# Nanobody mutations at the interface with a MORN repeat variant

The target was a MORN repeat variant from Streptomonospora, possibly a single domain of the protein.

Target sequence: MGMRVTDADVEQDDDGTVLYRGAPYTGEVVEVAPGGTVVALVTYHRGREHGPWCEWYPDGTPRVEGRVEFGRGAVGTWRTWHANGRLAEEHEFDDLGRRRAERRWDSEGTPTAERVYPDPA

Starting nanobody, numbered sequentially like the target: EVQLVESGGGLVQPGRSLTLSCAASGSDYFAVYVGWYRQAPGKQRELVAAIKFKLINYADSVKGRFTISRDNAKNSIYLQMNSLRPEDTALYYCAYAIYDLPPLAYWGQGTQVTVSS

The predicted pose of the binder on its target:
Amino acid sequence: MGMRVTDADVEQDDDGTVLYRGAPYTGEVVEVAPGGTVVALVTYHRGREHGPWCEWYPDGTPRVEGRVEFGRGAVGTWRTWHANGRLAEEHEFDDLGRRRAERRWDSEGTPTAERVYPDPA
Amino acid sequence: EVQLVESGGGLVQPGRSLTLSCAASGSDYFAVYVGWYRQAPGKQRELVAAIKFKLINYADSVKGRFTISRDNAKNSIYLQMNSLRPEDTALYYCAYAIYDLPPLAYWGQGTQVTVSS
Repeated sequence: MGMRVTDADVEQDDDGTVLYRGAPYTGEVVEVAPGGTVVALVTYHRGREHGPWCEWYPDGTPRVEGRVEFGRGAVGTWRTWHANGRLAEEHEFDDLGRRRAERRWDSEGTPTAERVYPDPA
Repeated sequence: EVQLVESGGGLVQPGRSLTLSCAASGSDYFAVYVGWYRQAPGKQRELVAAIKFKLINYADSVKGRFTISRDNAKNSIYLQMNSLRPEDTALYYCAYAIYDLPPLAYWGQGTQVTVSS
């Protein structure tokens, strides 16, 4: 099980490296809303975002799900949801962090946008 | 469906102050990462200030002069800009980001800040 701390337990140096007790942090950082609900979870390796990225509405409904790889940014499929629990966005990234596709829906479930990006040269 | 509206830009003389505001509407959306970016003509868009969780980060060029804040009840973020310089001239955007970078951000239309004598 990886280490988990709250956002109140961490600091950031001038370079943006996240520190826990003065050392670059490896593990999860969570934000907890009033009332005790976890509303964000961001995974770090040596003080940089790397791994799962999750966010929730205050009622616990999922809002964002994705993955980051340090040096590449967002990878794989990222999803967001409207507060009513319906899918809002899908974003596809390849394993080098290059955007491949995006799709959007309104809160009624109606598609509102779709874009597919050309293969990289 | 998040709609972001920036305001507070204008033409000012060097050394003066401005406060930029950004309000999100049409959503109870709350982002982990919020921030202000700017783009001067012929330059790439650059980070000015951001809040990630409760951690605040400033670009070196604005440290000590600019202050970012957020009011979660109003779903708004602000940028207090003091001691403005001509090199601060740019179109300023707020962002409510799903993740740290532009591919997943919601952006406003921008508000122009021009600093000249």

All structures and binding outcomes described here were computed, not measured.

## CDR2 and CDR3 contacts

Trial 1 introduced Asn57Leu/Tyr99Ile into the starting design. In CDR2, Asn57 had only grazed target Gln12, while in CDR3, Tyr99 had nestled among target Trp53, Val68, Gly73, Ala74 and Trp78. The pair lowered predicted affinity, and the start remained the running best. The variant could not be placed reliably on the target. A short, branched isoleucine may have filled the tryptophan-lined site poorly, though Asn57Leu could also have contributed.

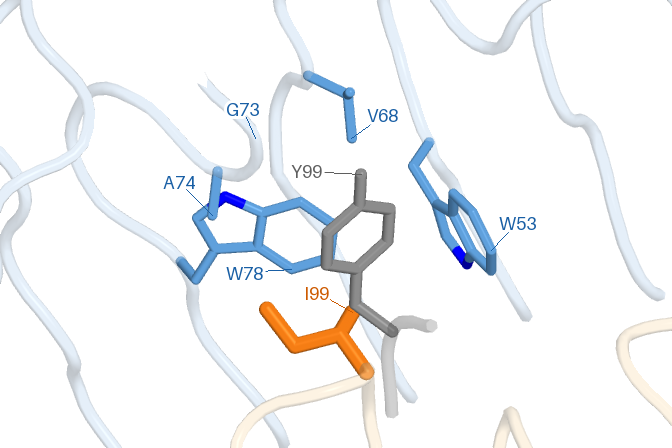
Tyr99Ile is shown with the old side chain in gray, the new one in orange, and target Trp53, Val68, Gly73, Ala74 and Trp78 in blue. Each close-up shows one of several predicted models, with close polar atoms joined by dashes; the description keeps to bonds found in a majority of the models.

Trial 2 made Lys52Asn/Leu55Gly in CDR2. Lys52 had formed a salt bridge with target Glu49, and Leu55 had rested against target Val10, Glu11 and Gln12. Predicted binding worsened sharply, and both mutations were dropped. No dependable binding mode emerged. Removing a positive charge and a hydrophobic side chain together probably left the loop with too little to hold it in place.

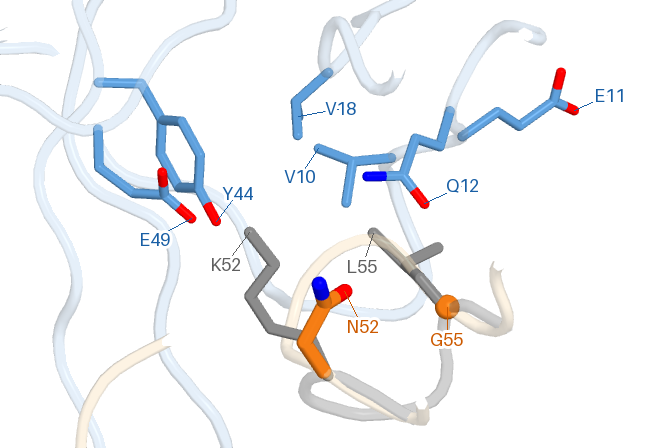
Lys52Asn/Leu55Gly is overlaid on the earlier pose, near target Val10, Gln12, Val18 and Glu49.

Trial 3 combined Asp28Ile/Lys54Arg. Asp28 in CDR1 had brushed target Tyr57 and Ala83, and Lys54 in CDR2 had leaned on target Asp7. The substitutions enhanced predicted affinity, and the variant became the running best. Arg54 formed a salt bridge with target Asp7 and also reached Ala8, whereas Ile28 only skimmed target Arg63. Binder Phe30 gained contacts with target Ala33 and Pro58. The new charge pairing was a plausible source of the gain, but neither mutation was tested alone.

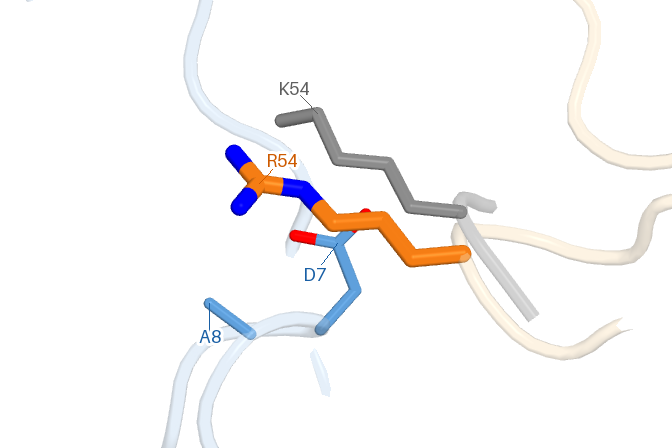
Lys54Arg is shown beside target Asp7 and Ala8.

Trial 4 applied Arg54Tyr/Leu55Lys to that design. Arg54 had engaged target Asp7 and Ala8, and Leu55 had covered the target stretch from Val10 to Gln12. These mutations greatly lowered computed affinity and were not kept. The modelled placement was too uncertain to show contacts. Tyrosine could not have preserved the salt bridge, and lysine likely put a charge where nonpolar packing was preferred.

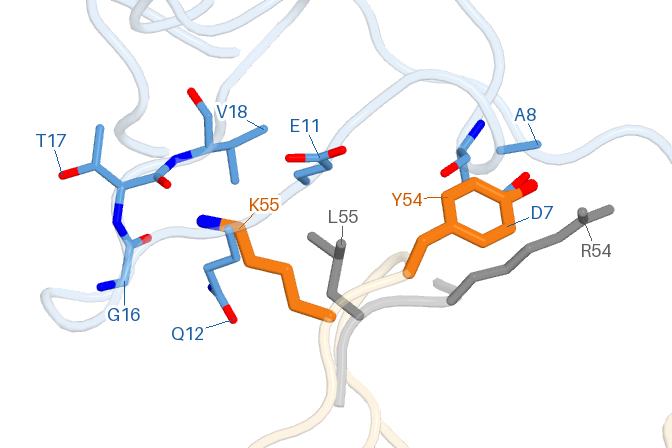
Arg54Tyr/Leu55Lys is superimposed on the earlier pose, with target Asp7, Ala8, Glu11, Gln12 and Val18.

## The edges of CDR1 and CDR3

Trial 5 made Ala31Glu/Tyr106Glu. Ala31 in CDR1 had lightly touched target Glu55 and Arg63, and Tyr106 in CDR3 had hydrogen-bonded to target Glu89. Modelled binding worsened, so the running best stood. Glu31 made only marginal contact with target Arg63, and Glu106 had no stable partner. The nanobody shifted: its Ile56 gained a backbone hydrogen bond to target Gln12 and its Leu101 met target Phe93, but its Phe30, Val32 and Leu55 lost packing against target Val39, Trp53 and Glu11, respectively. Repulsion between the added glutamates and those of the target may have driven the shift.

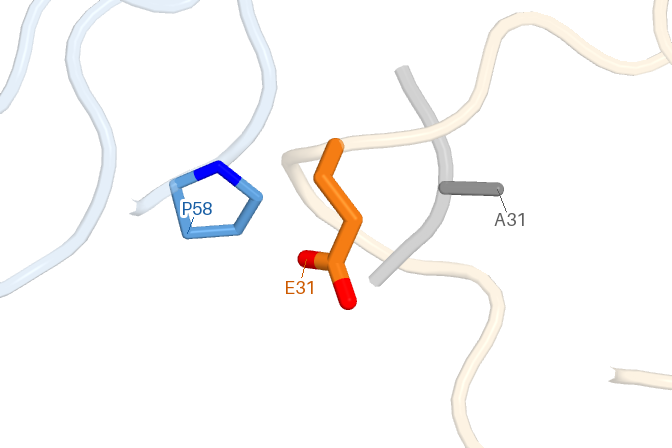
Ala31Glu is shown near target Pro58, with the old binder laid onto the new pose.

## Aromatic and aliphatic side chains of CDR2 and CDR3

Trial 6 introduced Phe53Ile/Leu55Arg in CDR2. Phe53 had lain against target Asp7, Val29, Glu31 and Val42, and Leu55 against target Val10, Glu11 and Gln12. The substitutions strongly reduced predicted affinity and were discarded. The complex had no well-defined arrangement. Isoleucine probably could not cover the surface that the flat ring had, and arginine again brought charge to position 55.

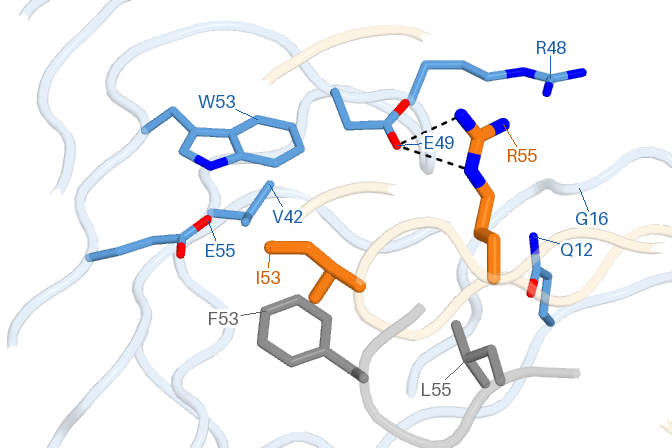
Phe53Ile/Leu55Arg is shown with target Gln12, Val42, Glu49, Trp53 and Glu55.

Trial 7 paired Phe53Asp/Leu104Ala. Phe53 had occupied the target patch around Val29 and Val42, and Leu104 in CDR3 had contacted target His91 and Phe93. Together they lowered predicted affinity by a wide margin, leaving the running best unchanged. No trustworthy pose was obtained. An aspartate near target Asp7 and Glu31 would likely be repelled, and alanine would offer little of leucine's hydrophobic surface.

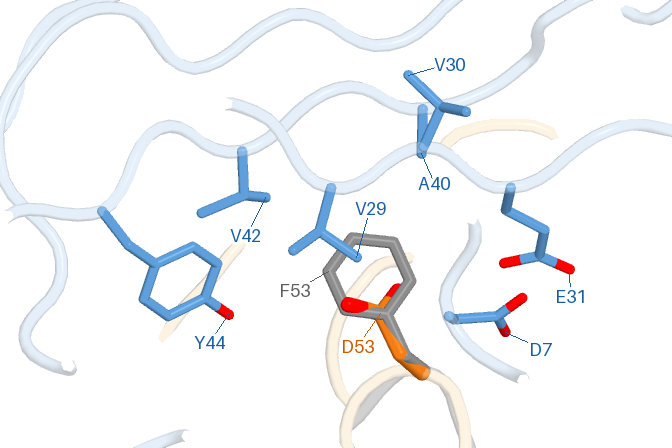
Phe53Asp is laid onto the earlier pose, among target Asp7, Val29, Glu31, Ala40 and Val42.

Trial 8 made Ala31Glu/Tyr99His. Ala31 had sat at the fringe of target Glu55 and Arg63, and Tyr99 had filled the site lined by target Trp53 and Trp78. Computed binding became much worse, and the variant was set aside. Its position on the target was unresolved. The smaller, more polar histidine may have suited the site poorly, but Ala31Glu had also been part of the loss in trial 5.

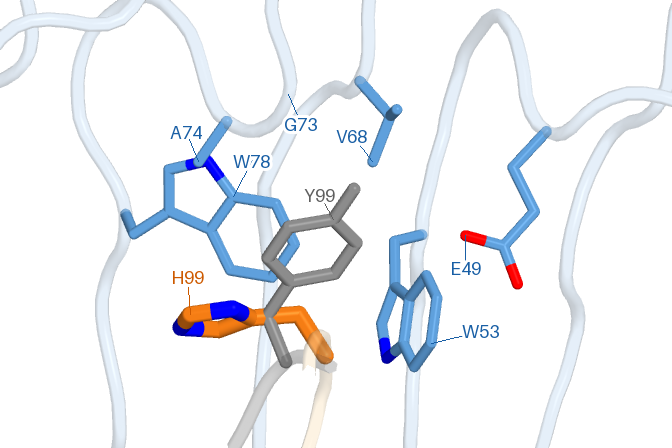
Tyr99His is overlaid on the earlier pose, with target Trp53, Val68, Gly73, Ala74 and Trp78.

Trial 9 introduced Ile28Asp/Leu55Phe, restoring the starting residue at position 28. Ile28 had scarcely reached target Arg63, and Leu55 had packed along target Val10, Glu11 and Gln12. The substitutions enhanced modelled affinity, and both were carried into the running best. Phe55 kept the leucine's contacts and added target Val18, while Asp28 just brushed target Tyr57. Since position 28 made little contact either way, broader hydrophobic coverage by the ring seemed the likelier explanation, although it was not isolated.

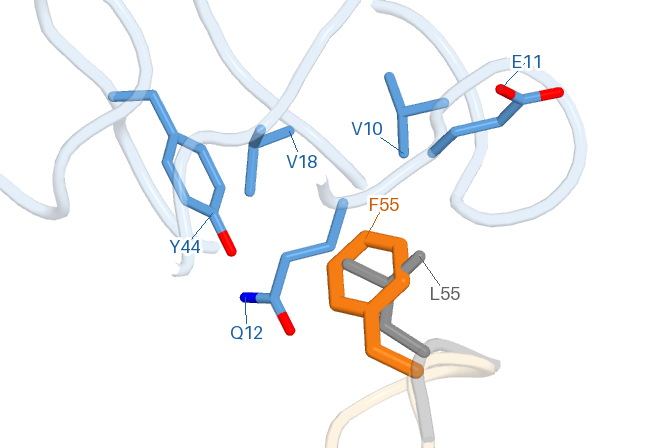
Leu55Phe is shown against target Val10, Glu11, Gln12, Val18 and Tyr44.

## CDR1 and its neighboring loops

Trial 10 made Val32Leu/Lys52His. Val32 in CDR1 had fitted against target Val42, Trp53 and Glu55, and Lys52 had paired with target Glu49. The mutations lowered predicted affinity and were not retained. Leu32 kept target Trp53 but traded its other partners for Ala40. His52 made only faint contacts with target Val42, Tyr44, Glu49 and Trp53. Histidine is shorter than lysine and mostly uncharged, so the missing salt bridge was a likely cost, consistent with trial 2.

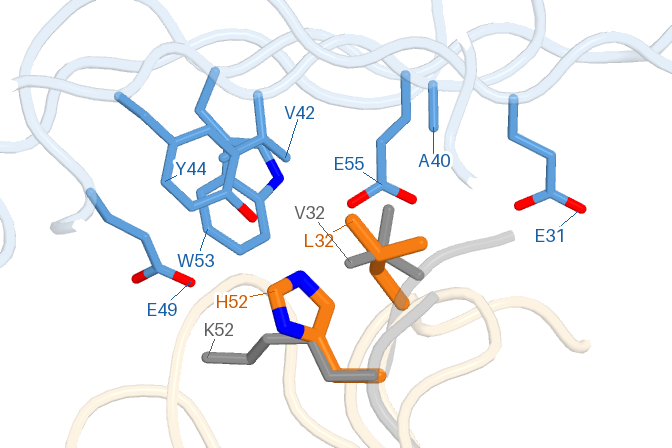
Val32Leu/Lys52His is shown with target Ala40, Val42, Glu49, Trp53 and Glu55.

Trial 11 combined Phe30Gly/Arg54Lys. Phe30 had made glancing contact with target Arg63, and Arg54 had bridged to target Asp7 while touching Ala8. Predicted binding worsened, and the trial 9 design remained the running best. Gly30 formed a backbone hydrogen bond with target Arg63. Lys54 lay against target Asp7 and hydrogen-bonded to its backbone and that of Val10, without a salt bridge. Binder Leu101 replaced Leu104 against target Phe93. The lost charge pairing or the flexibility of glycine could each have accounted for the decline.

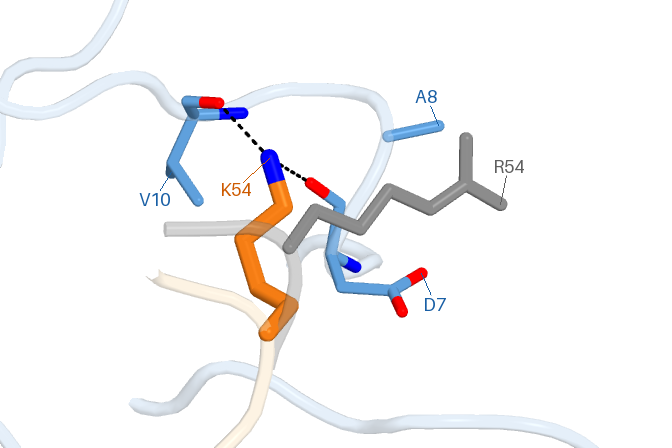
Arg54Lys is shown beside target Asp7, Ala8 and Val10.

Trial 12 introduced Val32Arg/Tyr99Thr. Both old residues had touched target Trp53, with Val32 also meeting target Val42 and Glu55, and Tyr99 meeting target Val68, Gly73, Ala74 and Trp78. The substitutions severely reduced computed affinity and were dropped. Arg32 formed a salt bridge with target Glu31 but came close to the positive charge of target Arg63, and Thr99 retained only the tryptophans. Binder Phe53 lost target Asp7 and Val29, although binder Pro103 gained packing with target Phe93 and a backbone hydrogen bond to target Arg99. Repulsion and an underfilled site probably outweighed the additions.

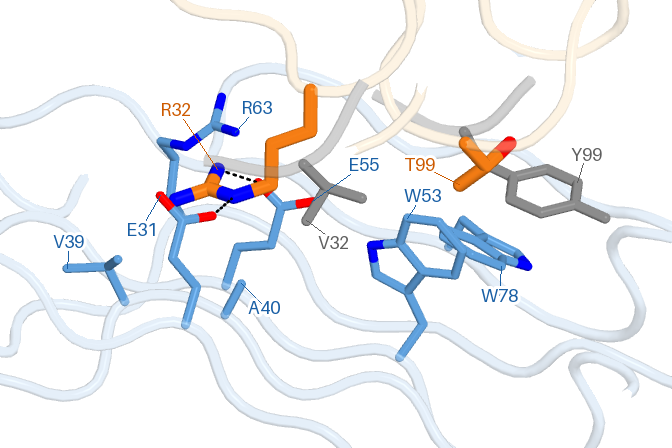
Val32Arg/Tyr99Thr is shown with target Glu31, Trp53, Glu55, Arg63 and Trp78.

## CDR3 at the target's tryptophans

Trial 13 made Tyr99Leu/Pro103Glu. Tyr99 had occupied the site around target Trp53 and Trp78, and Pro103 had rested on target Arg99. The pair left predicted affinity about the same, and the running best was kept. Leu99 preserved the tyrosine's contacts except target Gly73, Glu103 added a salt bridge to target Arg99, and binder Ile98 lost touch with target Thr80. Leucine may have been an adequate filler, or the salt bridge may have masked its cost.

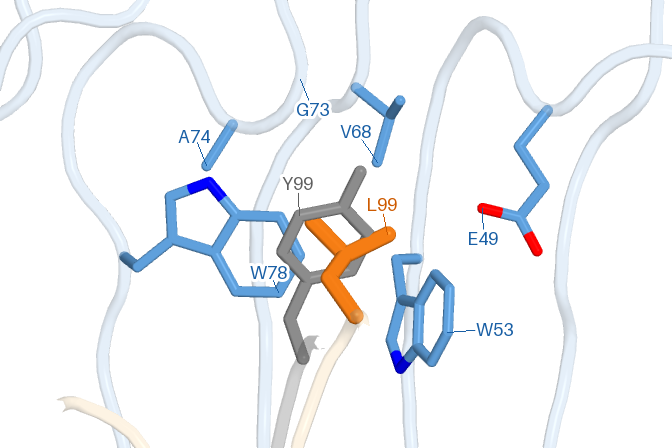
Tyr99Leu is shown among target Trp53, Val68, Gly73, Ala74 and Trp78.

Trial 14 paired Asn57Trp/Tyr99Phe. Asn57 had only skimmed target Gln12, and Tyr99 had spanned the target's tryptophan site out to Val68 and Gly73. Modelled binding worsened, and neither mutation went forward. Trp57 found no consistent contact. Phe99 held target Trp53, Ala74 and Trp78 but not Val68 or Gly73, and binder Ile98 again lost target Thr80. The tyrosine hydroxyl may have helped seat the ring, though the bulky Trp57 could have carried its own penalty.

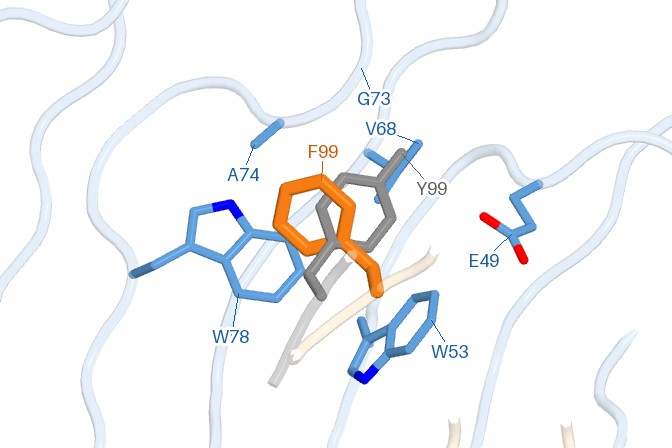
Tyr99Phe is shown with target Trp53, Val68, Gly73, Ala74 and Trp78.

## The flanks and center of the interface

Trial 15 introduced Arg54His/Pro103Leu. Arg54 had formed its salt bridge with target Asp7 and touched Ala8, and Pro103 had packed against target Arg99. The substitutions enhanced predicted affinity, making this variant the running best. His54 lay against target Val10 and hydrogen-bonded to the backbone of target Asp7 and Val10. Leu103 made a backbone hydrogen bond to target Arg99, while binder Ile98 lost target Val64. The salt bridge was evidently dispensable in this combination. Lys54 had reached the same backbone groups in trial 11, so the difference may have come from the ring's packing or from freeing CDR3 of a proline's constraint.

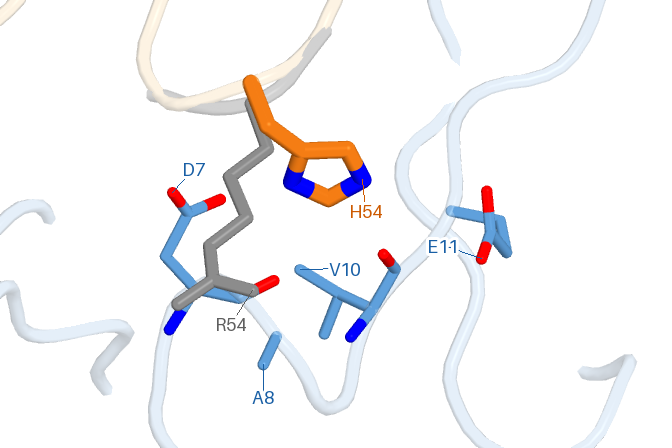
Arg54His is shown beside target Asp7, Ala8, Val10 and Glu11.

Trial 16 made Val32Gly/Ala97Gly. Val32 had contacted target Val42, Trp53 and Glu55, whereas Ala97 in CDR3 had no lasting contact with the target. The mutations greatly lowered predicted affinity and were rejected. Gly32 only grazed target Glu31, as Gly97 did target Glu55. In CDR1, Tyr29 moved from target Tyr57 and Arg63 to Ala33, Val39 and Pro58, and Phe30 lost target Glu31. The glycines probably left a gap and loosened the loops.

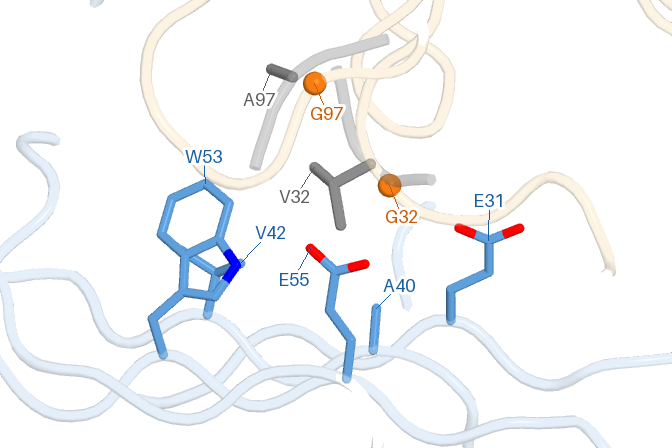
Val32Gly/Ala97Gly is shown with target Glu31, Ala40, Val42, Trp53 and Glu55.

## The whole interface

The overall best was the trial 15 design, which differed from the start by Lys54His/Leu55Phe/Pro103Leu. It was predicted to bind far better than the start, and its interface was modelled with confidence.

Final sequence: EVQLVESGGGLVQPGRSLTLSCAASGSDYFAVYVGWYRQAPGKQRELVAAIKFHFINYADSVKGRFTISRDNAKNSIYLQMNSLRPEDTALYYCAYAIYDLPLLAYWGQGTQVTVSS

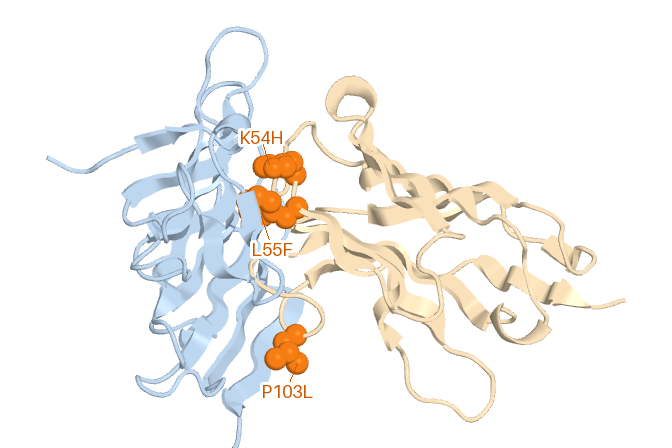
The final complex is shown with the target in pale blue, the binder in pale orange, and the side chains that differ from the start as orange spheres.

Because mutations came in pairs, the preferences of single positions remained inferences. In CDR2, the predictions favored a positive Lys52 opposite target Glu49, an aromatic Phe53 over target Val29 and Val42, and a large hydrophobic residue at 55, with phenylalanine reaching target Val18. Position 54 was best served by a side chain that engaged the target around Asp7, through arginine's salt bridge or histidine's packing and hydrogen bonds.

In CDR1, the predictions favored a compact Val32 against target Trp53, with Tyr29 and Phe30 near target Arg63. In CDR3, they favored Tyr99 at target Trp53 and Trp78, where leucine kept pace in the one trial that paired it with Glu103. The preferred loop also had Leu103 bonding through the backbone to target Arg99, a hydrophobic Leu104 on target His91 and Phe93, and Tyr106 hydrogen-bonding to target Glu89.

The predictions disfavored variants that removed the charge at binder position 52 or the ring at 53, put glycine or a positive charge at 32 or 55, placed a β-branched or small polar residue at 99, or set acidic side chains beside the target's own. Added hydrophobic bulk at 57 showed no predicted benefit.